The target is an N-acetyltransferase from a bacterium of the Terrabacteria group. Its binding site spans strands, helices and loops, mixing hydrophobic patches with charged side chains.

Target sequence: MPVPTNHPAAGGPGGAGEPARVGLRPWTPDDFGLLHRANTPGMTEHLGGPESEERLRDRQERYLAAADPVTGVMYSVVLLPGGTPVGTIGYWERLWEGRPVYETGWNVFPEYQHRGIAARAAALTVDRVRAQRRHRHLHAYPAADNPASNAICRKAGFSLLGECDVEYPPGHMMRCHNWRLDLHAP

The starting design is a helical minibinder of 64 residues: MTFAERAVKMFRKMPEKDKEKAKEYVRKKMGFKKPLTDEDVEELLGNLEALQNFMMLYNALYPR

Structure prediction before any mutation:
């Protein structure tokens, strides 16, 4: 259940004027280092801080197991051409208010923020989830006090339903916004 | 397979220390006074409120 952690920090594009092309690659064993890159105090500020090595290895196993598009896939976010990894994204199932839904969440490494990468990755993920048809709704639950993640939800076409509480980390209720996208709408 | 049936399988696969956390969490959220056994939780996962509470902790323990 990763919650988007990115603030509107600027990305570091090489050249002005040309938008980066973004791709999603299903998670592989070689992607473990991306979990370490995302595991900094700054990137985990709204998530209770960095995880231990043991928890990162558990996370790697969960990401590798997320290989069924119907129930969820975790991806590395890459720039094209070249395949430079710049973040992570995925979707999975959750029970919300008595109903199964899809949930999505992401991060983009600090040097690539503010380049529209997260919004593009979210749009690509929505396209992938929309193809599945198992659940009507896709949700994201960014922290209410994380304006960058909330803005990305809006840019990606989600509708704000209001505030909600999500337990994360264990033992702590985090105040979030409930963003929903109707996967069955055109 | 129903979501409740999947949740039972998820609970059964959890490490024992995490099962203990899940049982205590469900106990508190549902207002029960006595400790729950594994079997109590598996039966309770057929109840929507208990299922929602279990899944909330599960997602917090195993975030994506």
């Amino acid at each position: 259940m990763p919650v988007p952690t990115n603030h509107p920090a600027a990305g570091g594009p090489g050249g002005a004027g040309e938008p980066a092309r973004v791709g999603l690659r299903p998670w592989t064993p070689d992607d473990f280092g991306l979990l370490h890159r995302a595991n900094t105090p700054g990137m985990t500020e709204h998530l209770g801080g960095p995880e231990s090595e043991e928890r990162l290895r558990d996370r790697q196993e969960r990401y590798l197991a997320a290989a069924d598009p119907v129930t969820g896939v975790m991806y590395s976010v890459v720039l094209l051409p070249g395949g430079t990894p710049v973040g992570t994204i995925g979707y999975w199932e959750r029970l919300w208010e008595g109903r199964p839904v899809y949930e999505t969440g992401w991060n983009v490494f600090p040097e690539y923020q503010h380049r529209g990468i997260a919004a593009r990755a979210a749009a690509l993920t929505v396209d992938r989830v929309r193809a599945q048809r198992r659940h009507r709704h896709l949700h994201a639950y960014p922290a209410a006090d994380n304006p960058a993640s909330n803005a990305i939800c809006r840019k990606a076409g989600f509708s704000l339903l209001g505030e909600c509480d999500v337990e994360y980390p264990p033992g702590h209720m985090m105040r979030c916004h409930n963003w929903r996208l109707d996967l069955h709408a055109p | 397979m129903t979501f409740a049936e999947r949740a039972v399988k998820m609970f059964r696969k959890m490490p024992e220390k995490d099962k203990e956390k899940a049982k205590e969490y469900v106990r508190k959220k549902m207002g029960f006074k006595k400790p729950l056994t594994d079997e109590d939780v598996e039966e309770l996962l057929g109840n929507l409120e208990a299922l929602q509470n279990f899944m909330m902790l599960y997602n917090a323990l195993y975030p994506r």

Nothing here is measured in a lab: every structure and outcome is a computed prediction. Each variant is built on, and compared with, the best design so far, called the incumbent.

## Variant 1: L61F/R64K

If we swap in L61F/R64K, does the binder hold onto the target any differently? Yes, its predicted hold weakens. In the incumbent, Leu61 in helix 4 rests on target Pro170, and the terminal Arg64 lies against target Tyr63, Met74 and Trp92. The variant cannot be placed reliably, so contacts cannot say which swap is responsible.

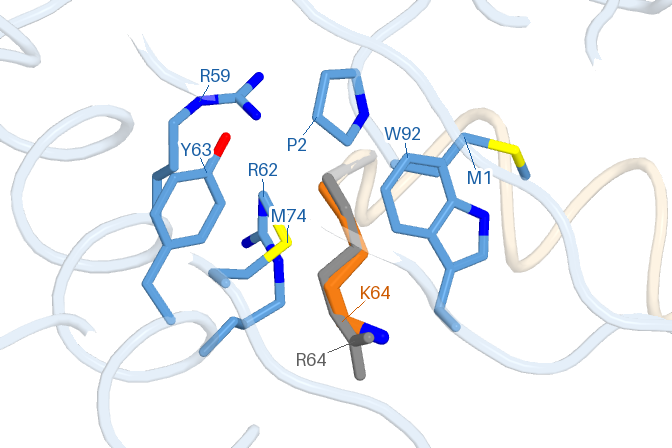
R64K near target Arg59, Tyr63, Met74 and Trp92, with the old side chain gray, the new one orange and target residues blue. The close-ups each come from a single predicted structure, whose polar contacts are dashed; the text follows the consensus of the predictions, so the two can differ.

## Variant 2: M56Y/P63S

How would you characterise the outcome of M56Y/P63S? Predicted binding improves greatly, and this becomes the incumbent. In binder helix 4, Tyr56 keeps methionine's packing against target Glu167 and adds a hydrogen bond to it. In the binder's tail, Ser63 trades proline's contacts with target Arg59, Arg62 and Tyr168 for hydrogen bonds to target Trp92 and Glu103. Either new hydroxyl may help, but the swaps arrive together and the binder shifts.

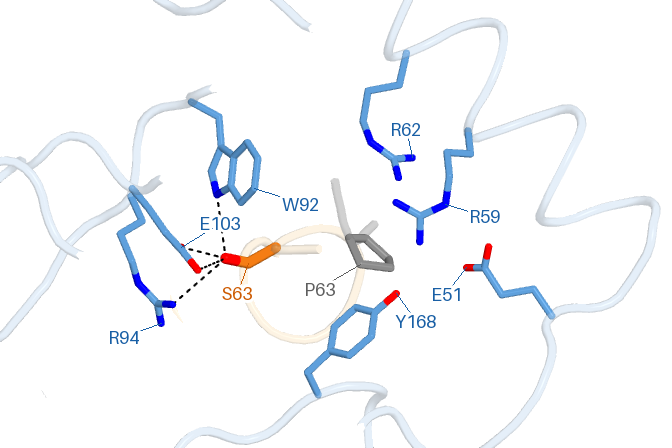
P63S with target Arg59, Trp92, Glu103 and Tyr168.

## Variant 3: Y62T

In which direction, if any, does Y62T move binding? Sharply downward, by prediction. Binder Tyr62, at the end of helix 4, lies against target Arg62; with threonine, no dependable binding arrangement emerges. A short, branched side chain probably cannot replace the broad face that a ring offers an arginine.

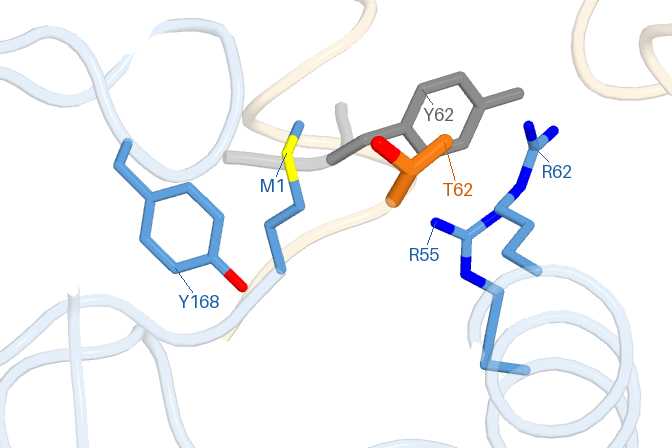
Y62T with target Arg55, Arg62 and Tyr168.

## Variant 4: F3K/R64P

How does F3K/R64P compare with the incumbent? Its predicted affinity falls far short, and its placement is uncertain. In the incumbent, Phe3 in helix 1 covers target Glu93, Leu95 and Pro100, while Arg64 touches target Leu47 and Tyr168. Lysine may suit that largely nonpolar patch poorly, or proline may constrain the tail.

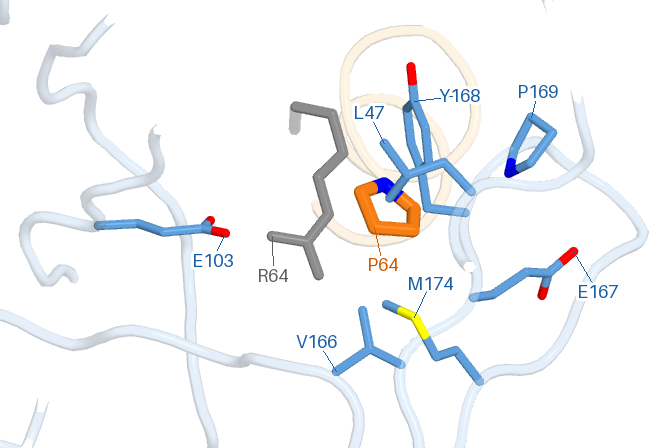
R64P, laid onto the earlier design's pose, near target Leu47, Glu103 and Tyr168.

## Variant 5: F3M/S63F

Does F3M/S63F bind more tightly than the incumbent? Yes, it is predicted to, and both swaps carry forward. Binder Met3 keeps phenylalanine's partners. Binder Phe63 gives up serine's hydrogen bonds to nestle among target Tyr63, Ala66, Met74 and Trp92. The binder also shifts, bringing its Tyr25 and Lys29 onto target Glu167. Burying a ring in a hydrophobic pocket is a plausible benefit, though neither swap is tested alone.

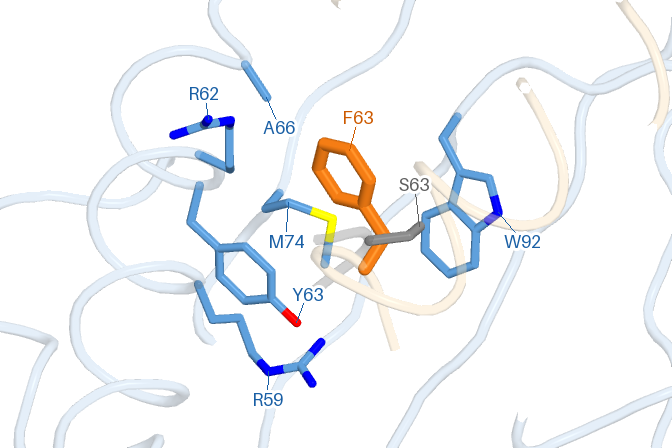
S63F, with the old binder laid onto the new pose, among target Tyr63, Ala66, Met74 and Trp92.

## Variant 6: N59K

Does swapping in N59K change the binder's hold? Yes, the modelled hold is far weaker. Binder Asn59 in helix 4 sits against target Trp92 and hydrogen-bonds to the backbone of target Glu93. Lysine keeps the packing and gains a salt bridge to target Glu103, but loses the backbone bond and approaches the positive target Arg94. Those costs appear to outweigh the new bridge.

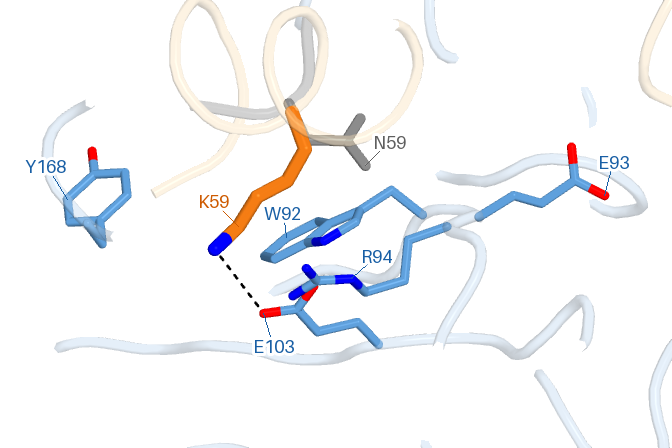
N59K with target Trp92, Glu93, Arg94 and Glu103.

## Variant 7: D18W/A60M

What is the binding outcome of D18W/A60M? Predicted binding is severely impaired, with no trustworthy placement. Binder Asp18 in helix 2 had a salt bridge to target Arg55, and binder Ala60 in helix 4 fitted against target Tyr168 and Pro170. Losing the charge or crowding that close fit could each account for the drop.

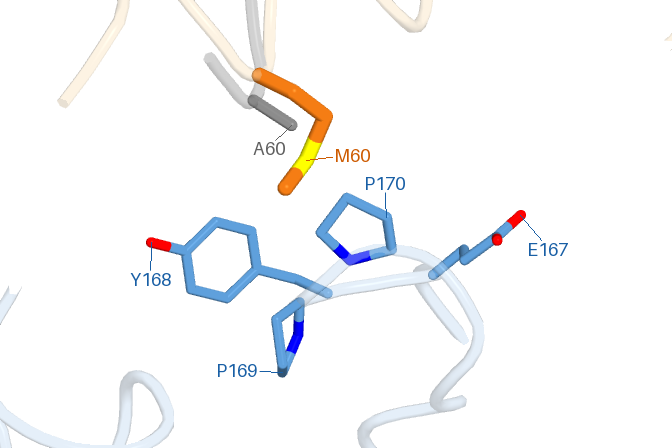
A60M beside target Glu167, Tyr168, Pro169 and Pro170.

## Variant 8: D18F/R64F

Which way, if either, does binding go with D18F/R64F? Computed binding deteriorates steeply. Binder Phe18 leans on target Asp58 instead of pairing with target Arg55. Binder Phe64 loses arginine's salt bridge to target Glu51 and lies against the target's Trp92, Tyr168 and N-terminus. The new packing apparently fails to compensate, though the two effects cannot be separated.

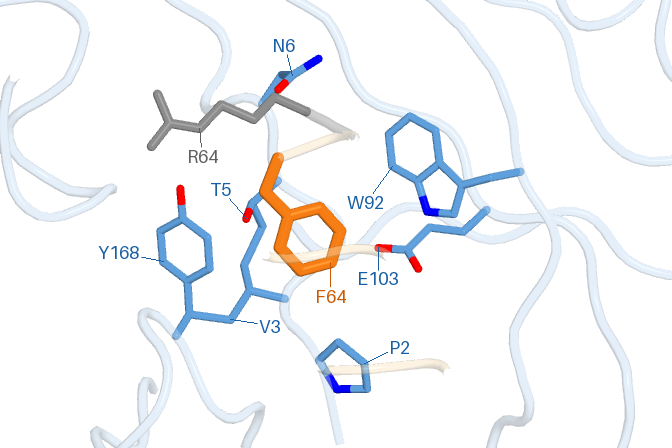
R64F with target Pro2, Val3, Trp92 and Tyr168.

## Variant 9: K21R/R64K

How does K21R/R64K measure up in affinity? It closely matches the incumbent in the prediction and is not kept. Binder position 21, in helix 2, remains a positive charge near target Arg55. Binder Lys64 forms a salt bridge with target Glu103 instead of Glu51 and touches target Trp92 and Tyr168. The chain end seems able to find alternative partners.

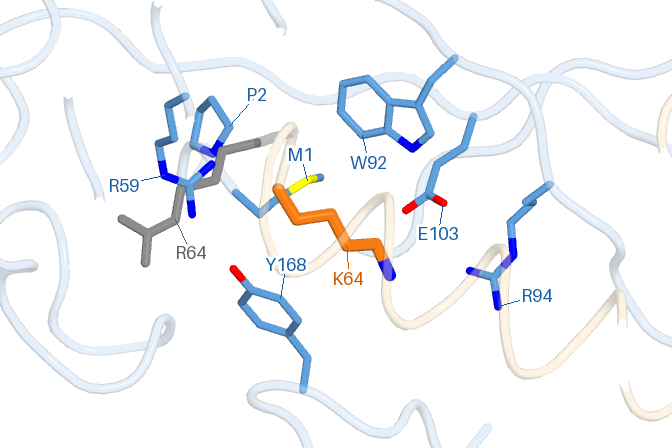
R64K with target Trp92, Arg94, Glu103 and Tyr168.

## Variant 10: R64L

Does R64L bind more tightly? No, predicted binding is essentially unchanged, and the incumbent stays. Binder Leu64 gives up arginine's salt bridge and side-chain hydrogen bonds, escapes the like charge of target Arg59, and settles against target Met1, Trp92 and Tyr168. A charge here seems dispensable, which casts some suspicion on the Asp18 swap in D18F/R64F.

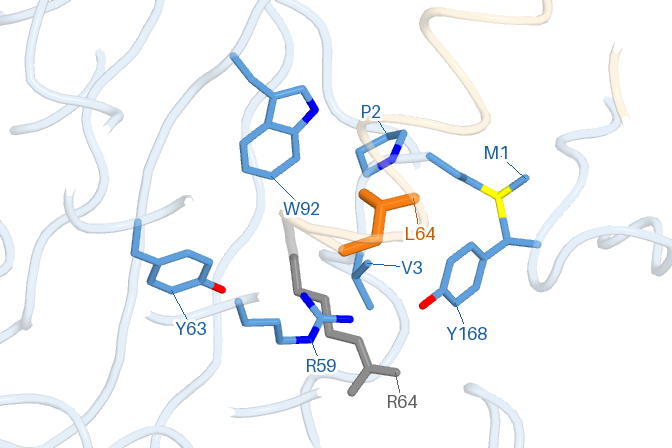
R64L with target Met1, Arg59, Trp92 and Tyr168.

## Variant 11: L61F

If we swap in L61F alone, does the hold change? Yes, it is predicted to loosen greatly. Binder Leu61 only grazes target Arg55 and Arg59, whereas phenylalanine reaches target Pro170. Binder Arg64 also switches from target Glu51 to Glu103, but lysine made a similar move harmlessly. The contacts leave the loss unexplained; perhaps the ring disturbs how the helix end sits.

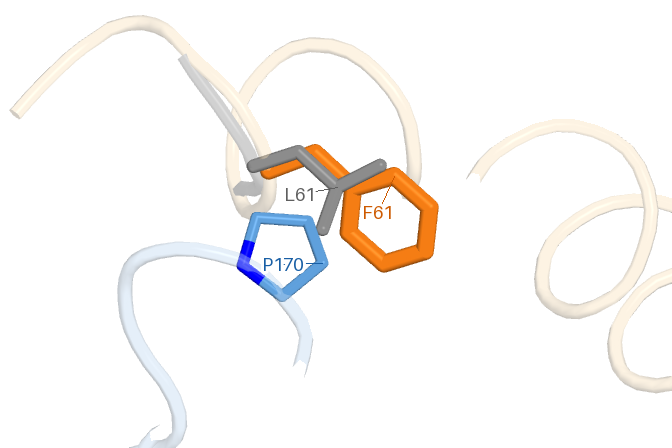
L61F, with the old binder laid onto the new pose, beside target Pro170.

## Variant 12: K21N/L51W

How is the outcome of K21N/L51W best described? Modelled binding is badly impaired, and the binder sits differently. Its Lys21 lay near target Arg55, and its Leu51 in helix 4 rested on target Leu95. Neither replacement keeps a consistent contact. Tryptophan may be too bulky for the leucine-to-leucine fit, although K21N could contribute.

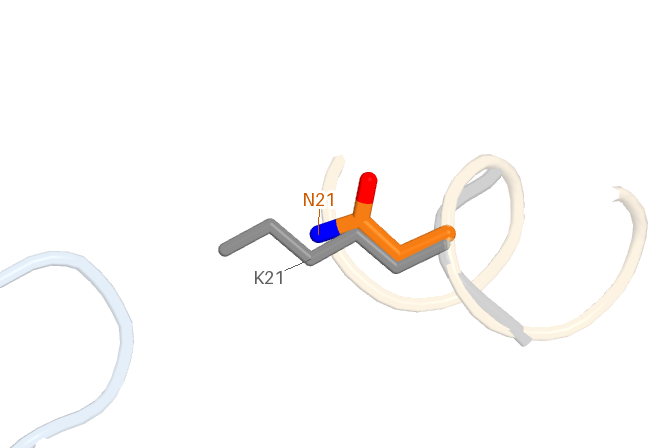
K21N, with the old binder laid onto the new pose and no target residue close enough to draw.

## Variant 13: Y56I/F63P

Does Y56I/F63P send binding up, down or neither? Far down in the prediction, leaving no reliable complex. Binder Tyr56 had engaged target Glu167 and Pro170, while binder Phe63 filled the pocket by target Met74 and Trp92. Both rings go, along with tyrosine's hydroxyl, so the variant probably loses support in two places.

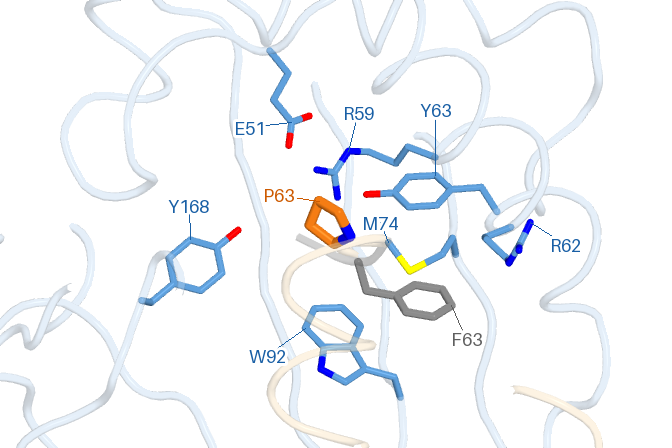
F63P, laid onto the earlier design's pose, near target Tyr63, Met74 and Trp92.

## Variant 14: R6E/Q52R

Where does R6E/Q52R stand against the incumbent? Its expected affinity is much lower. In binder helix 1, Arg6 formed a salt bridge with target Glu93; glutamate finds no lasting partner. In binder helix 4, Gln52 touched target Leu95 and hydrogen-bonded to the backbone of target Gly98; arginine ends up near target Arg134 as the binder shifts. Either lost polar contact could matter.

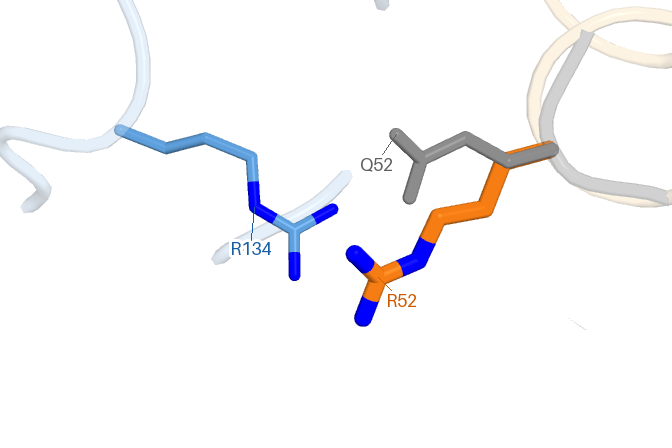
Q52R, with the old binder laid onto the new pose, near target Arg134.

## Variant 15: Q52R

Does Q52R by itself tighten binding? No, predicted binding is far weaker. Binder Arg52 forms a salt bridge with target Asp68 and touches target Val70 and Thr71, but in a different docking arrangement. Glutamine's bond to target Gly98 may help hold the helix in register. Since this swap suffices for a large loss, the cost of R6E remains unknown.

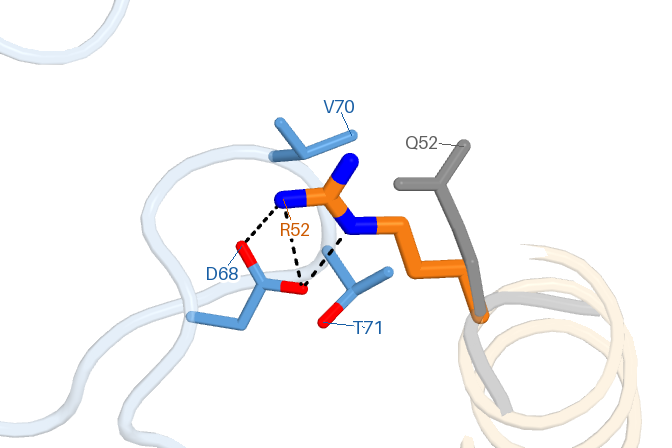
Q52R, with the old binder laid onto the new pose, near target Asp68, Val70 and Thr71.

## Variant 16: Y62D

With Y62D swapped in, does the binder hold on differently? Yes, its computed hold is much poorer, and its position is unresolved. Binder Tyr62 had lain across target Asp58 and Arg62. Aspartate might attract nearby arginines, yet it fares poorly, as threonine does, suggesting that the ring's broad surface is what counts.

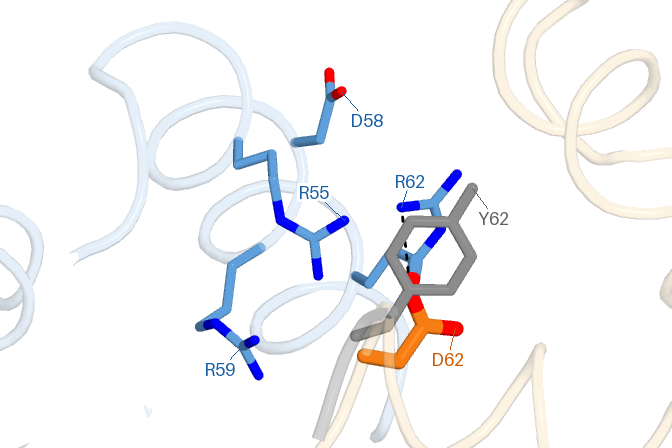
Y62D with target Arg55, Asp58, Arg59 and Arg62.

## Variant 17: L48P

What does L48P do to binding? Predicted binding improves, and this becomes the incumbent. Binder Leu48 rested on target Leu95 and Gly98, whereas proline merely brushes Leu95. Elsewhere, binder Met3 gains contact with target Arg94, and binder Tyr58 with target Ala66. Local contacts do not explain the gain. Proline often suits a helix's first turn and may steady the start of helix 4.

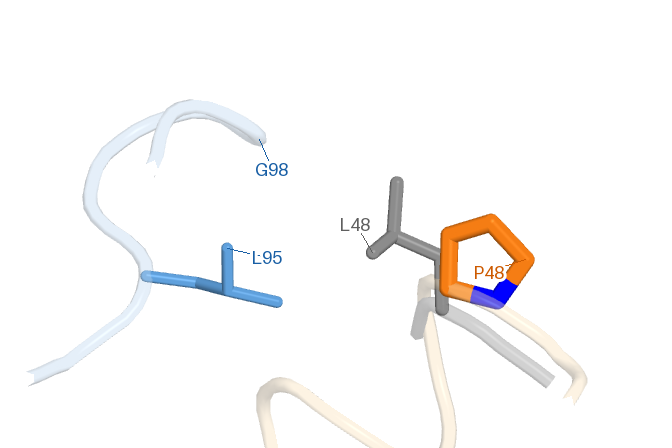
L48P beside target Leu95 and Gly98.

## Variant 18: D18E/M55R

What is the direction of any change with D18E/M55R? Strongly downward, by prediction, with the binder docked differently. Its Asp18 had paired with target Arg62, whereas glutamate lands on target Pro170. In binder helix 4, Arg55 replaces methionine's packing against target Glu93 with a salt bridge. Either swap may drive the rearrangement, and the new bridge does not appear to compensate.

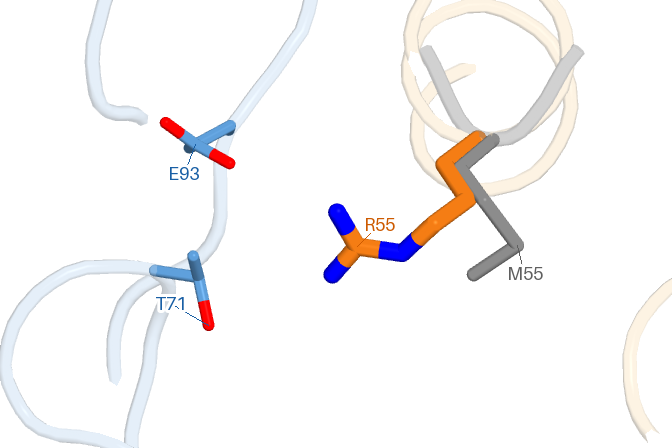
M55R, with the old binder laid onto the new pose, near target Thr71 and Glu93.

## The best design and its lessons

The best design is variant 17, which carries F3M/L48P/M56Y/P63F relative to the start and is predicted to bind far better: MTMAERAVKMFRKMPEKDKEKAKEYVRKKMGFKKPLTDEDVEELLGNPEALQNFMYLYNALYFR

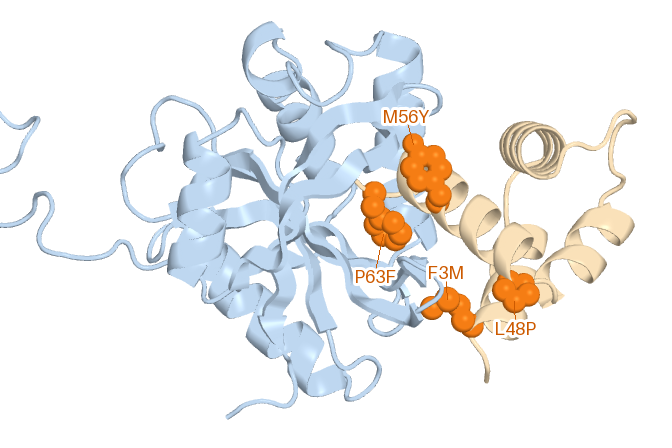
The final complex, with the target pale blue, the binder pale orange and side chains that differ from the start as orange spheres.

The predictions favor an interface carried by binder helix 4 and its tail, with aromatic side chains at 56, 62 and 63. Binder Tyr56 meets target Glu167 and Pro170, binder Tyr62 covers target Arg62 and Ala66, and binder Phe63 occupies the hydrophobic pocket by target Met74 and Trp92. Of these, only position 62 is tested alone. Neutral amides are favored at binder positions 52 and 59, where they hydrogen-bond to the target's backbone, and proline is preferred to leucine at 48.

Paired swaps give less certain support for a hydrophobic side chain at binder position 3 and leucine at 51, both against target Leu95, and for aspartate at 18 and a small residue at 60. Binder position 64 accepts arginine, lysine or leucine.

The predictions argue against short polar side chains at binder position 62, phenylalanine at 61, and long positive side chains at 52 or 59, even when these offer a new salt bridge.